Researcher: What is the target?

Modeller: It is an AbiEi antitoxin C-terminal domain-containing protein from Tessaracoccus, possibly just one domain of it. The site is a largely helical surface with adjoining loops.

Researcher: The target sequence is: MAYATAAYGDRVPVLAGLGAARHWHAIPRAIGVTVIAVPEQHRPVSLATGGRIVFTCRESDALDALPVAAALGTMGVTRIEQTLIDLVLRPDLGGMPSEARAAAIALEPRVDPERLARLVAQLPKASAVRVRNWVAGREAQDG

Our starting nanobody is: DVQLQASGGGSVQAGGSLRLSCVASQNIPDIMFMGWYRQVPGSQRERVALINSRGKSYAGSVEGRFTISRDNAKNSIYLQMNNLKPEDSAVYYCRAISYKGYWGQGTQVTVSS

Here is the predicted structure of the unmutated complex.
């Protein structure tokens, strides 16, 4: 029994990056892009209204995420700490790097430091150093 | 190999003040947060105050009465505790969060009415 139900969570799409930042109200205006993490590569999708969906290939069960209350059981959103990490490491994802940097600044005071530390400890060394430096206030401009 | 040394605890009457100090044994240039936690027997440690490069934050129960500060040259943080109340009685622990977490040994604060 332990393994039959675990497989269902692996394929849930997750709002990430700019998409999660919008969910957490770290971007106060509408933007023409959202970012969704899925376990497989997908090309961006253009919407008839002129917006687009950008996908990032991530394992859903490796992300620190919550269910989206409005769409119960079918989609997730990264928690604030994971969203901060993703915005710091991939500010270019979704093509709005200035918005990603501003959103990260808006989220940073809202993180739980113990949860952030646990997530950062699980990152590859170079990525962990980048996030720690950003939080410590020593973010490299072109690094 | 980083060790945190907390000191400055003691006994004081309500309304009094104490100043806690915490010194790290060596410089860690990528510390994300430093802070103070406290614990009464039978309860989980609770966050009291945090400091990083962007600012300071406090638990609601101590805001306006406690002030955290940091001396980067000495790898030290401090907690100035004013207008102490009996409910502030606890063991106070300093915390440093970097590539891993570090705890100091506690210092007892006892506030008598």
């Amino acid at each position: 029994m332990a393994y039959a139900t675990a497989a269902y969570g692996d394929r849930v799409p997750v709002l990430a990056g700019l998409g999660a930042a919008r969910h957490w109200h770290a971007i106060p205006r509408a933007i023409g892009v959202t970012v969704i993490a899925v376990p497989e590569q997908h090309r961006p999708v253009s919407l008839a209204t002129g917006g687009r969906i950008v996908f990032t290939c991530r394992e859903s069960d490796a992300l620190d995420a919550l269910p989206v209350a409005a769409a119960l059981g079918t989609m997730g959103v990264t928690r604030i700490e994971q969203t901060l990490i993703d915005l710091v490491l991939r500010p270019d994802l979704g093509g709005m790097p200035s918005e990603a940097r501003a959103a990260a600044i808006a989220l940073e005071p809202r993180v739980d430091p113990e949860r952030l530390a646990r997530l950062v400890a699980q990152l590859p060394k170079a990525s962990a150093v980048r996030v720690r430096n950003w939080v410590a206030g020593r973010e490299a401009q072109d690094g | 190999d980083v060790q945190l040394q907390a000191s400055g605890g003691g006994s004081v009457q309500a309304g009094g003040s104490l100043r806690l100090s915490c010194v790290a044994s060596q410089n860690i240039p990528d510390i994300m947060f430093m802070g103070w936690y406290r614990q009464v027997p039978g309860s989980q440690r609770e966050r009291v105050a945090l400091i990083n490069s962007r600012g300071k934050s406090y638990a609601g129960s101590v805001e306006g009465r406690f002030t955290i500060s940091r001396d980067n040259a000495k790898n030290s943080i401090y907690l100035q505790m004013n207008n102490l109340k009996p409910e502030d009685s606890a063991v106070y622990y300093c915390r440093a969060i970097s590539y891993k977490g570090y705890w100091g040994q506690g210092t007892q604060v006892t506030v008598s009415s």

How should I read the results?

Modeller: All structures and binding effects here are computed, not measured. Numbering is sequential along each chain, without an antibody scheme. Every residue we name above 100 is the target's, and the rest are the binder's. Each variant is built on and compared with the incumbent, the best design so far.

Researcher: Take L50P with N52T, in CDR2. L50 rests against P113, and N52 hydrogen-bonds to E108.

Modeller: The pair is predicted to be strongly deleterious, and no reliable binding arrangement emerges. Proline may distort the backbone, or threonine may fall short of E108.

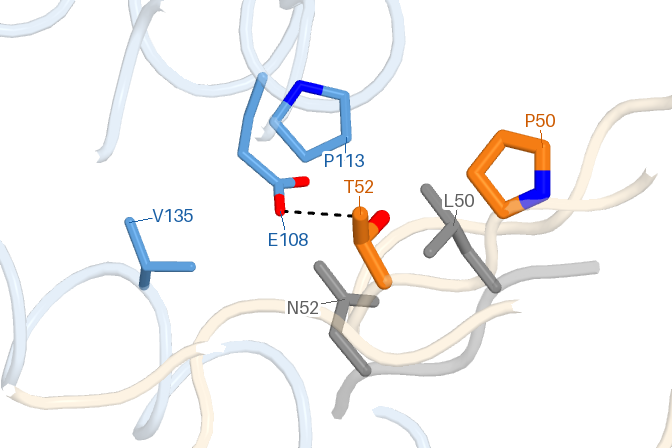
L50P and N52T near E108, P113 and V135, with old side chains gray, new ones orange and target residues blue. In every panel, a dashed line is a polar contact in that particular model; the text counts only contacts that most of the models share.

Researcher: What about D30E in CDR1 with S53G in CDR2? D30 only grazes R132, N133, A136 and R138, while S53 hydrogen-bonds to the backbone of V135, A136 and G137.

Modeller: This variant ranks better and becomes the incumbent. E30 forms a salt bridge with R132, and G53 makes a backbone hydrogen bond with V135. Elsewhere, R54 pairs with E139, though Y99 leaves R132. Glutamate's extra reach and glycine's close approach could both help.

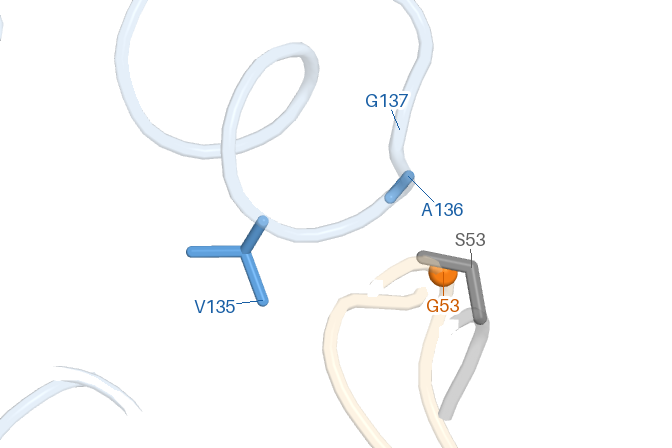
S53G beside target V135, A136 and G137.

Researcher: And S98N alone? This CDR3 serine hardly meets A117.

Modeller: It is predicted to boost binding, so N98 is carried forward. Asparagine lies against R132, Y99 gains V120, and N52 and G53 bond to the backbone of V135 and A136, respectively. The somewhat larger polar side chain probably helps seat the loops.

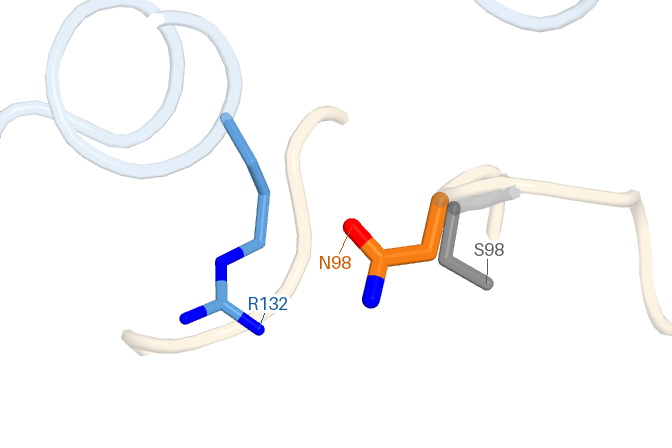
S98N with target R132.

Researcher: Suppose we combine F33Y and Y99F. In CDR1, F33 contacts V111, P113, L116 and V135. In CDR3, Y99 contacts V120, A128 and R132.

Modeller: The pair is predicted to be neutral, and the incumbent stays. Y33 trades V111 for a hydrogen bond to E108, and F99 keeps tyrosine's partners, while N52 and G53 lose their bonds to V135 and A136. Both rings survive, which may explain the similar result.

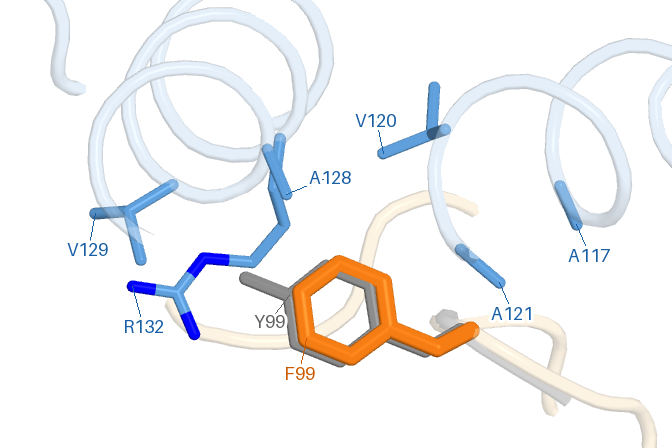
Y99F among target V120, A128, V129 and R132.

Researcher: How do G53Y and R95Y fare? G53 bonds backbone to backbone with A136, and R95 in CDR3 forms a salt bridge with E114.

Modeller: The modelled interface deteriorates sharply. Y53 presses against A136 and G137 without that backbone bond, and Y95 hydrogen-bonds to E114 but cannot offset its charge. Crowding at 53, the lost salt bridge, or both could be responsible.

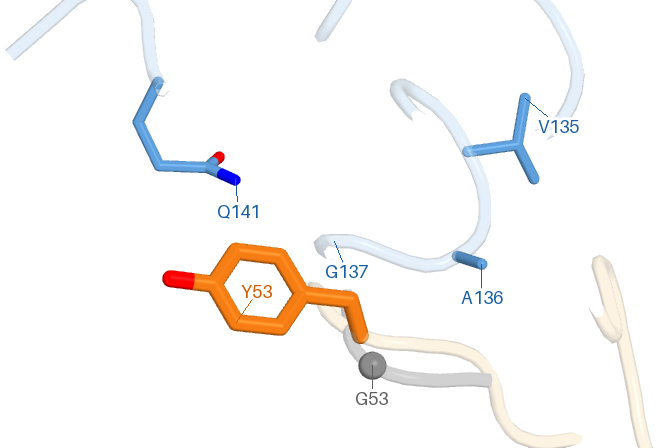
G53Y near target V135, A136 and G137.

Researcher: What does F33N do alone? It replaces the ring touching V111, P113, L116 and V135.

Modeller: It is predicted to diminish binding greatly. N33 retains only P113. Some neighbouring contacts vanish too, but they also did in the neutral tyrosine variant. The likelier cause is that a small polar amide cannot cover this hydrophobic patch.

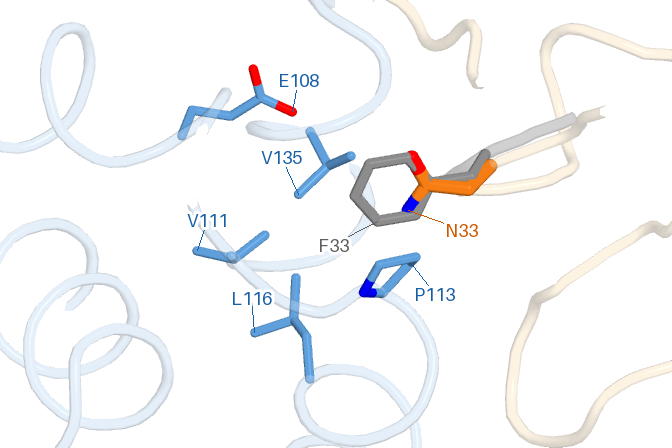
F33N facing target V111, P113, L116 and V135.

Researcher: Consider I31V with I97F. I31 in CDR1 just brushes A136, and I97 in CDR3 sits against P113.

Modeller: That ranks far worse, with no dependable placement on the target. Phenylalanine may be too bulky beside P113, but there are no contacts to confirm it, and I31V could contribute.

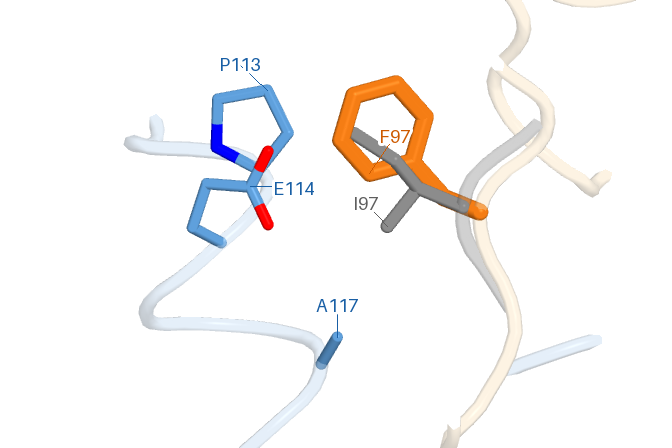
I97F near target P113, E114 and A117, overlaid on the earlier design's pose.

Researcher: And E30W with M32Y, both in CDR1? E30 now leans on R138, and M32 lies against A117, R132 and V135.

Modeller: They are predicted to be severely deleterious, leaving the docking uncertain. Two large rings replace flexible chains and remove a negative charge near target arginines, so crowding and poorer charge matching are both plausible.

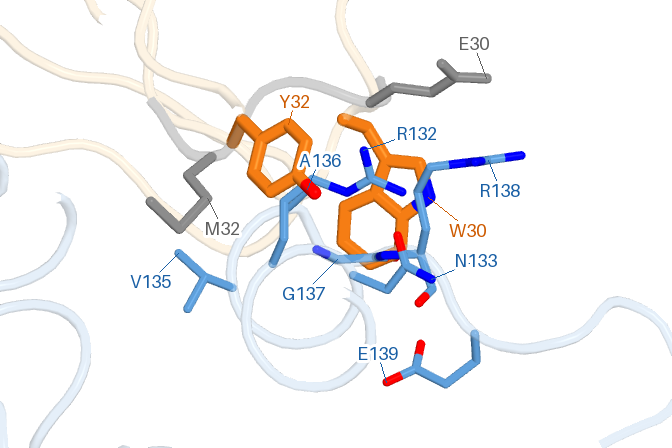
E30W and M32Y near target R132, V135 and R138, overlaid on the earlier design's pose.

Researcher: What if Y99F is paired with P29A? P29 in CDR1 touches R138, and Y99 still meets V120, A128 and R132.

Modeller: The modelled interface improves, and both mutations join the incumbent. F99 adds V129 to those partners. A29 scarcely reaches A136 and R138, while E30 has a salt bridge to R138. Phenylalanine may suit the mostly nonpolar patch, or removing proline may relax CDR1. Since Y99F also appeared in a neutral pair, neither earns sole credit.

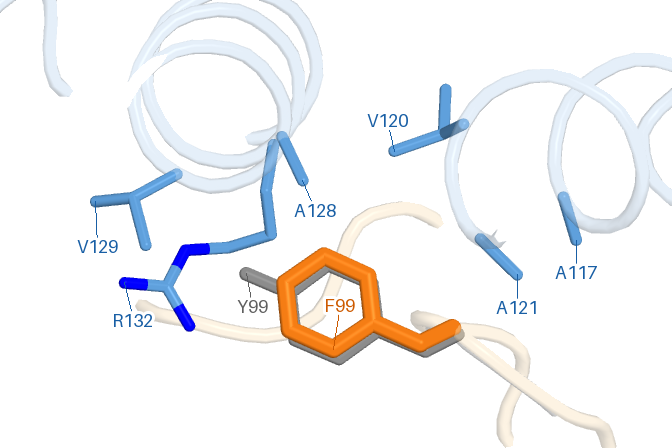
Y99F beside target V120, A128, V129 and R132.

Researcher: Now M32F with the reversal F99Y. M32 contacts A117, R132 and V135, and F99 covers V120, A128, V129 and R132.

Modeller: This variant ranks much worse. F32 adds L116 and V120, but Y99 is left with only A121, and F33 loses V135. Tyrosine fitted this patch earlier, so I suspect the ring at 32 displaces its neighbours, though neither mutation is isolated.

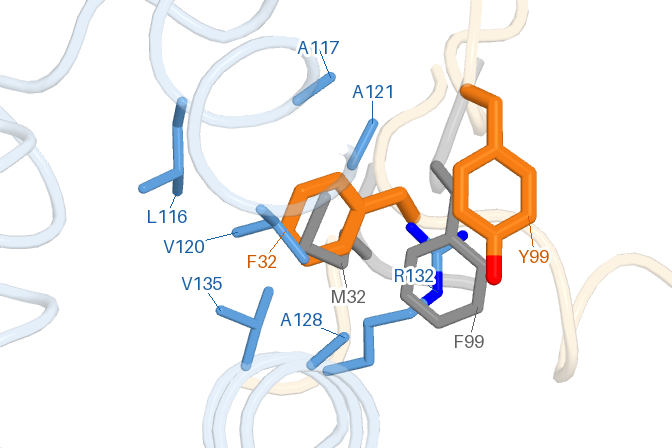
M32F and F99Y around target L116, V120, A121 and R132.

Researcher: How about F99N alone, replacing that same ring over V120, A128, V129 and R132?

Modeller: It is predicted to diminish binding. N99 merely skims A117 and A121. The salt bridges from E30 to R138 and from framework R47 to D112 also disappear. A ring at 99 probably supplies nonpolar coverage that asparagine cannot.

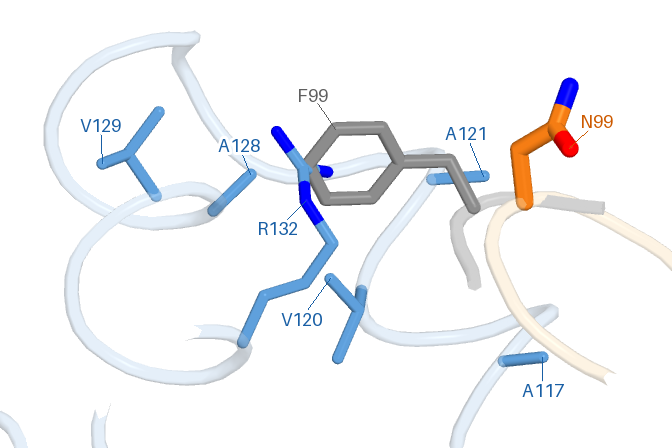
F99N near target A117, V120, A121 and R132.

Researcher: Take E30D with F33Y. E30 pairs with R138, and F33 rests on P113, L116 and V135.

Modeller: The ranking is essentially unchanged, so the incumbent remains. D30 keeps the salt bridge and touches R132, while Y33 keeps all three partners, though R47 loses its bridge to D112. Preserving the charge at 30 and the ring at 33 seems sufficient.

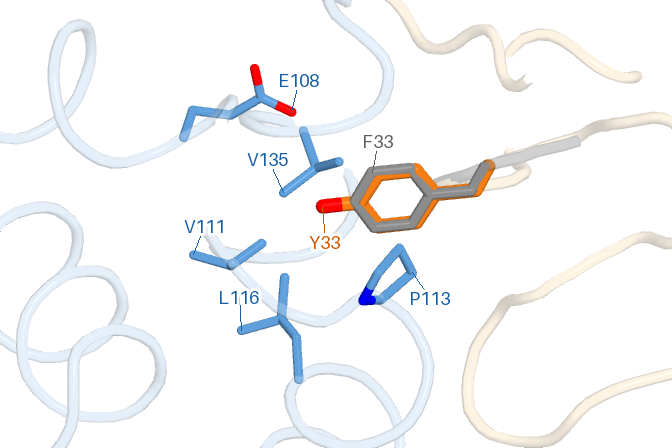
F33Y against target P113, L116 and V135.

Researcher: What of F33L with R54G? F33 has those same partners. R54 in CDR2 lies along E108 and W134, bonds to the W134 backbone and forms a salt bridge with E139.

Modeller: The combination is predicted to be highly deleterious and yields no trustworthy complex. Leucine is hydrophobic but lacks a flat ring, and glycine removes arginine's reach and charge. Either loss might matter.

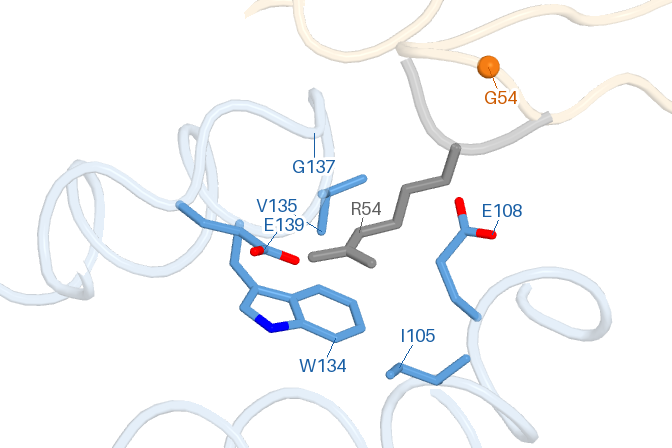
R54G near target E108, W134 and E139, overlaid on the earlier design's pose.

Researcher: And N98Y by itself, where asparagine lies against R132?

Modeller: The modelled interface deteriorates markedly. Y98 still touches R132, but the E30 and R47 salt bridges go, as does the bond from N52 to V135. The bulky ring may shift the whole binder, although the contacts don't fully explain so large a drop.

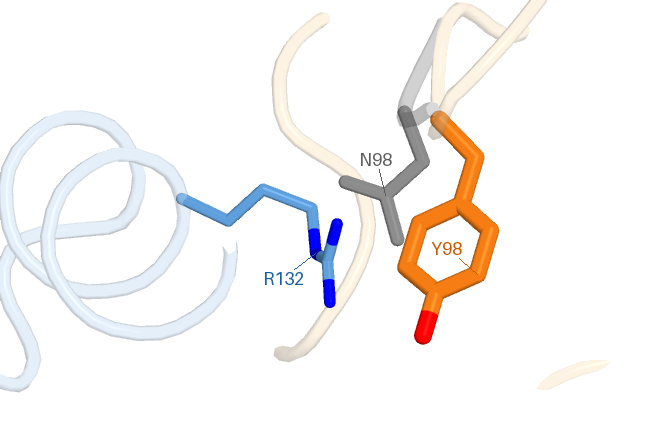
N98Y with target R132.

Researcher: Consider L50S with G53K. L50 contacts P113, and G53 bonds to the A136 backbone.

Modeller: They rank far worse. S50 almost loses P113, while K53 touches A136, G137 and D142 but lacks the backbone bond. As with tyrosine, a large side chain at 53 may hinder close approach, but lost hydrophobic contact at 50 could equally be the cause.

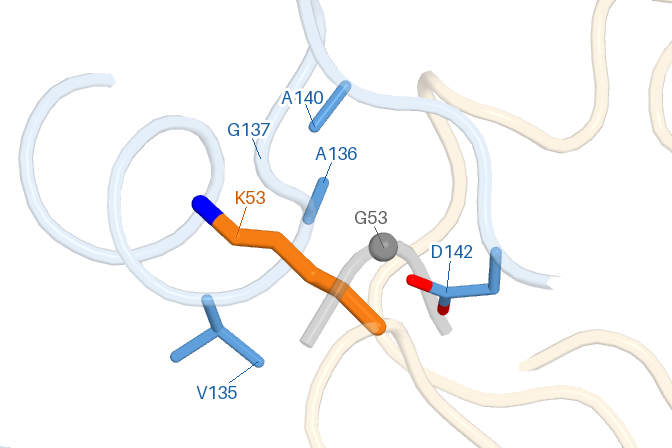
G53K near target A136, G137 and D142.

Researcher: What happens with R54G and I97L? R54 engages E108, W134 and E139, and I97 touches P113 and E114.

Modeller: The pair is predicted to diminish binding. L97 keeps both partners, whereas G54 only brushes E108 and V135. That points to the missing arginine as the likelier cause, without proving it.

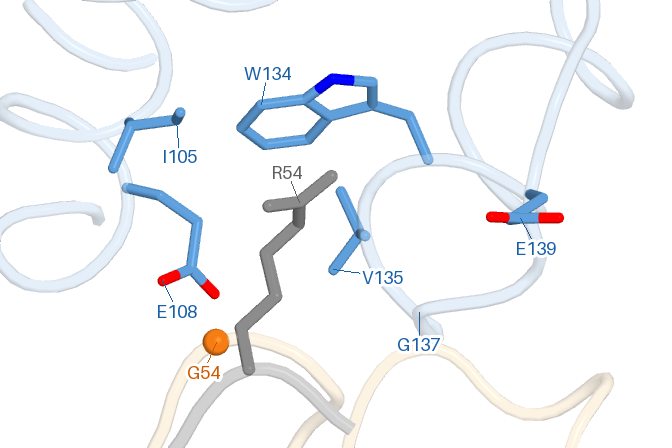
R54G beside target E108, W134, V135 and E139.

Researcher: Which design is best overall?

Modeller: The incumbent carrying P29A, D30E, S53G, S98N and Y99F. It ranks far better than the start, and its interface is predicted with confidence.

Its sequence is: DVQLQASGGGSVQAGGSLRLSCVASQNIAEIMFMGWYRQVPGSQRERVALINGRGKSYAGSVEGRFTISRDNAKNSIYLQMNNLKPEDSAVYYCRAINFKGYWGQGTQVTVSS

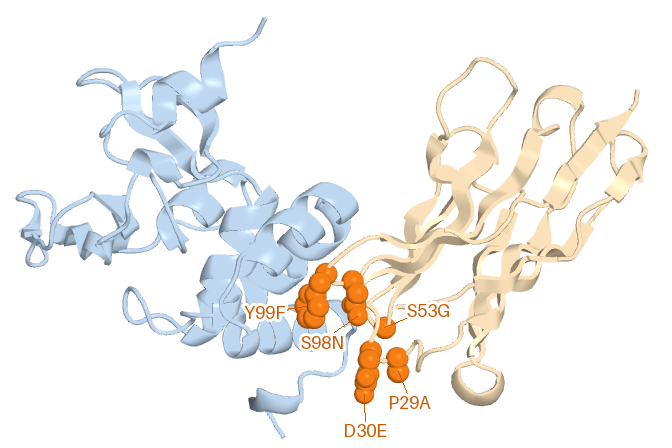
The final complex, with the target pale blue, the binder pale orange and side chains that differ from the start as orange spheres.

Researcher: So what does this target want from a binder?

Modeller: The predictions favor an aromatic ring at 33 over P113, L116 and V135, and another at 99 over V120, A128, V129 and R132. Flexible M32 lies between these patches, and aliphatic L50 and I97 flank P113.

Around them, the favored design matches charges: an acid at 30 for R138, and arginines at 47, 54 and 95 for D112, E139 and E114. Y37 and N52 hydrogen-bond to E114 and E108, glycine at 53 meets the target backbone, and asparagine at 98 meets R132.

Single mutations argue against asparagine at 33 or 99 and tyrosine at 98. Less certainly, since the evidence comes from pairs, the predictions favor avoiding rings at 30, 32 and 97, bulk at 53, proline or serine at 50, and the loss of R54 or R95.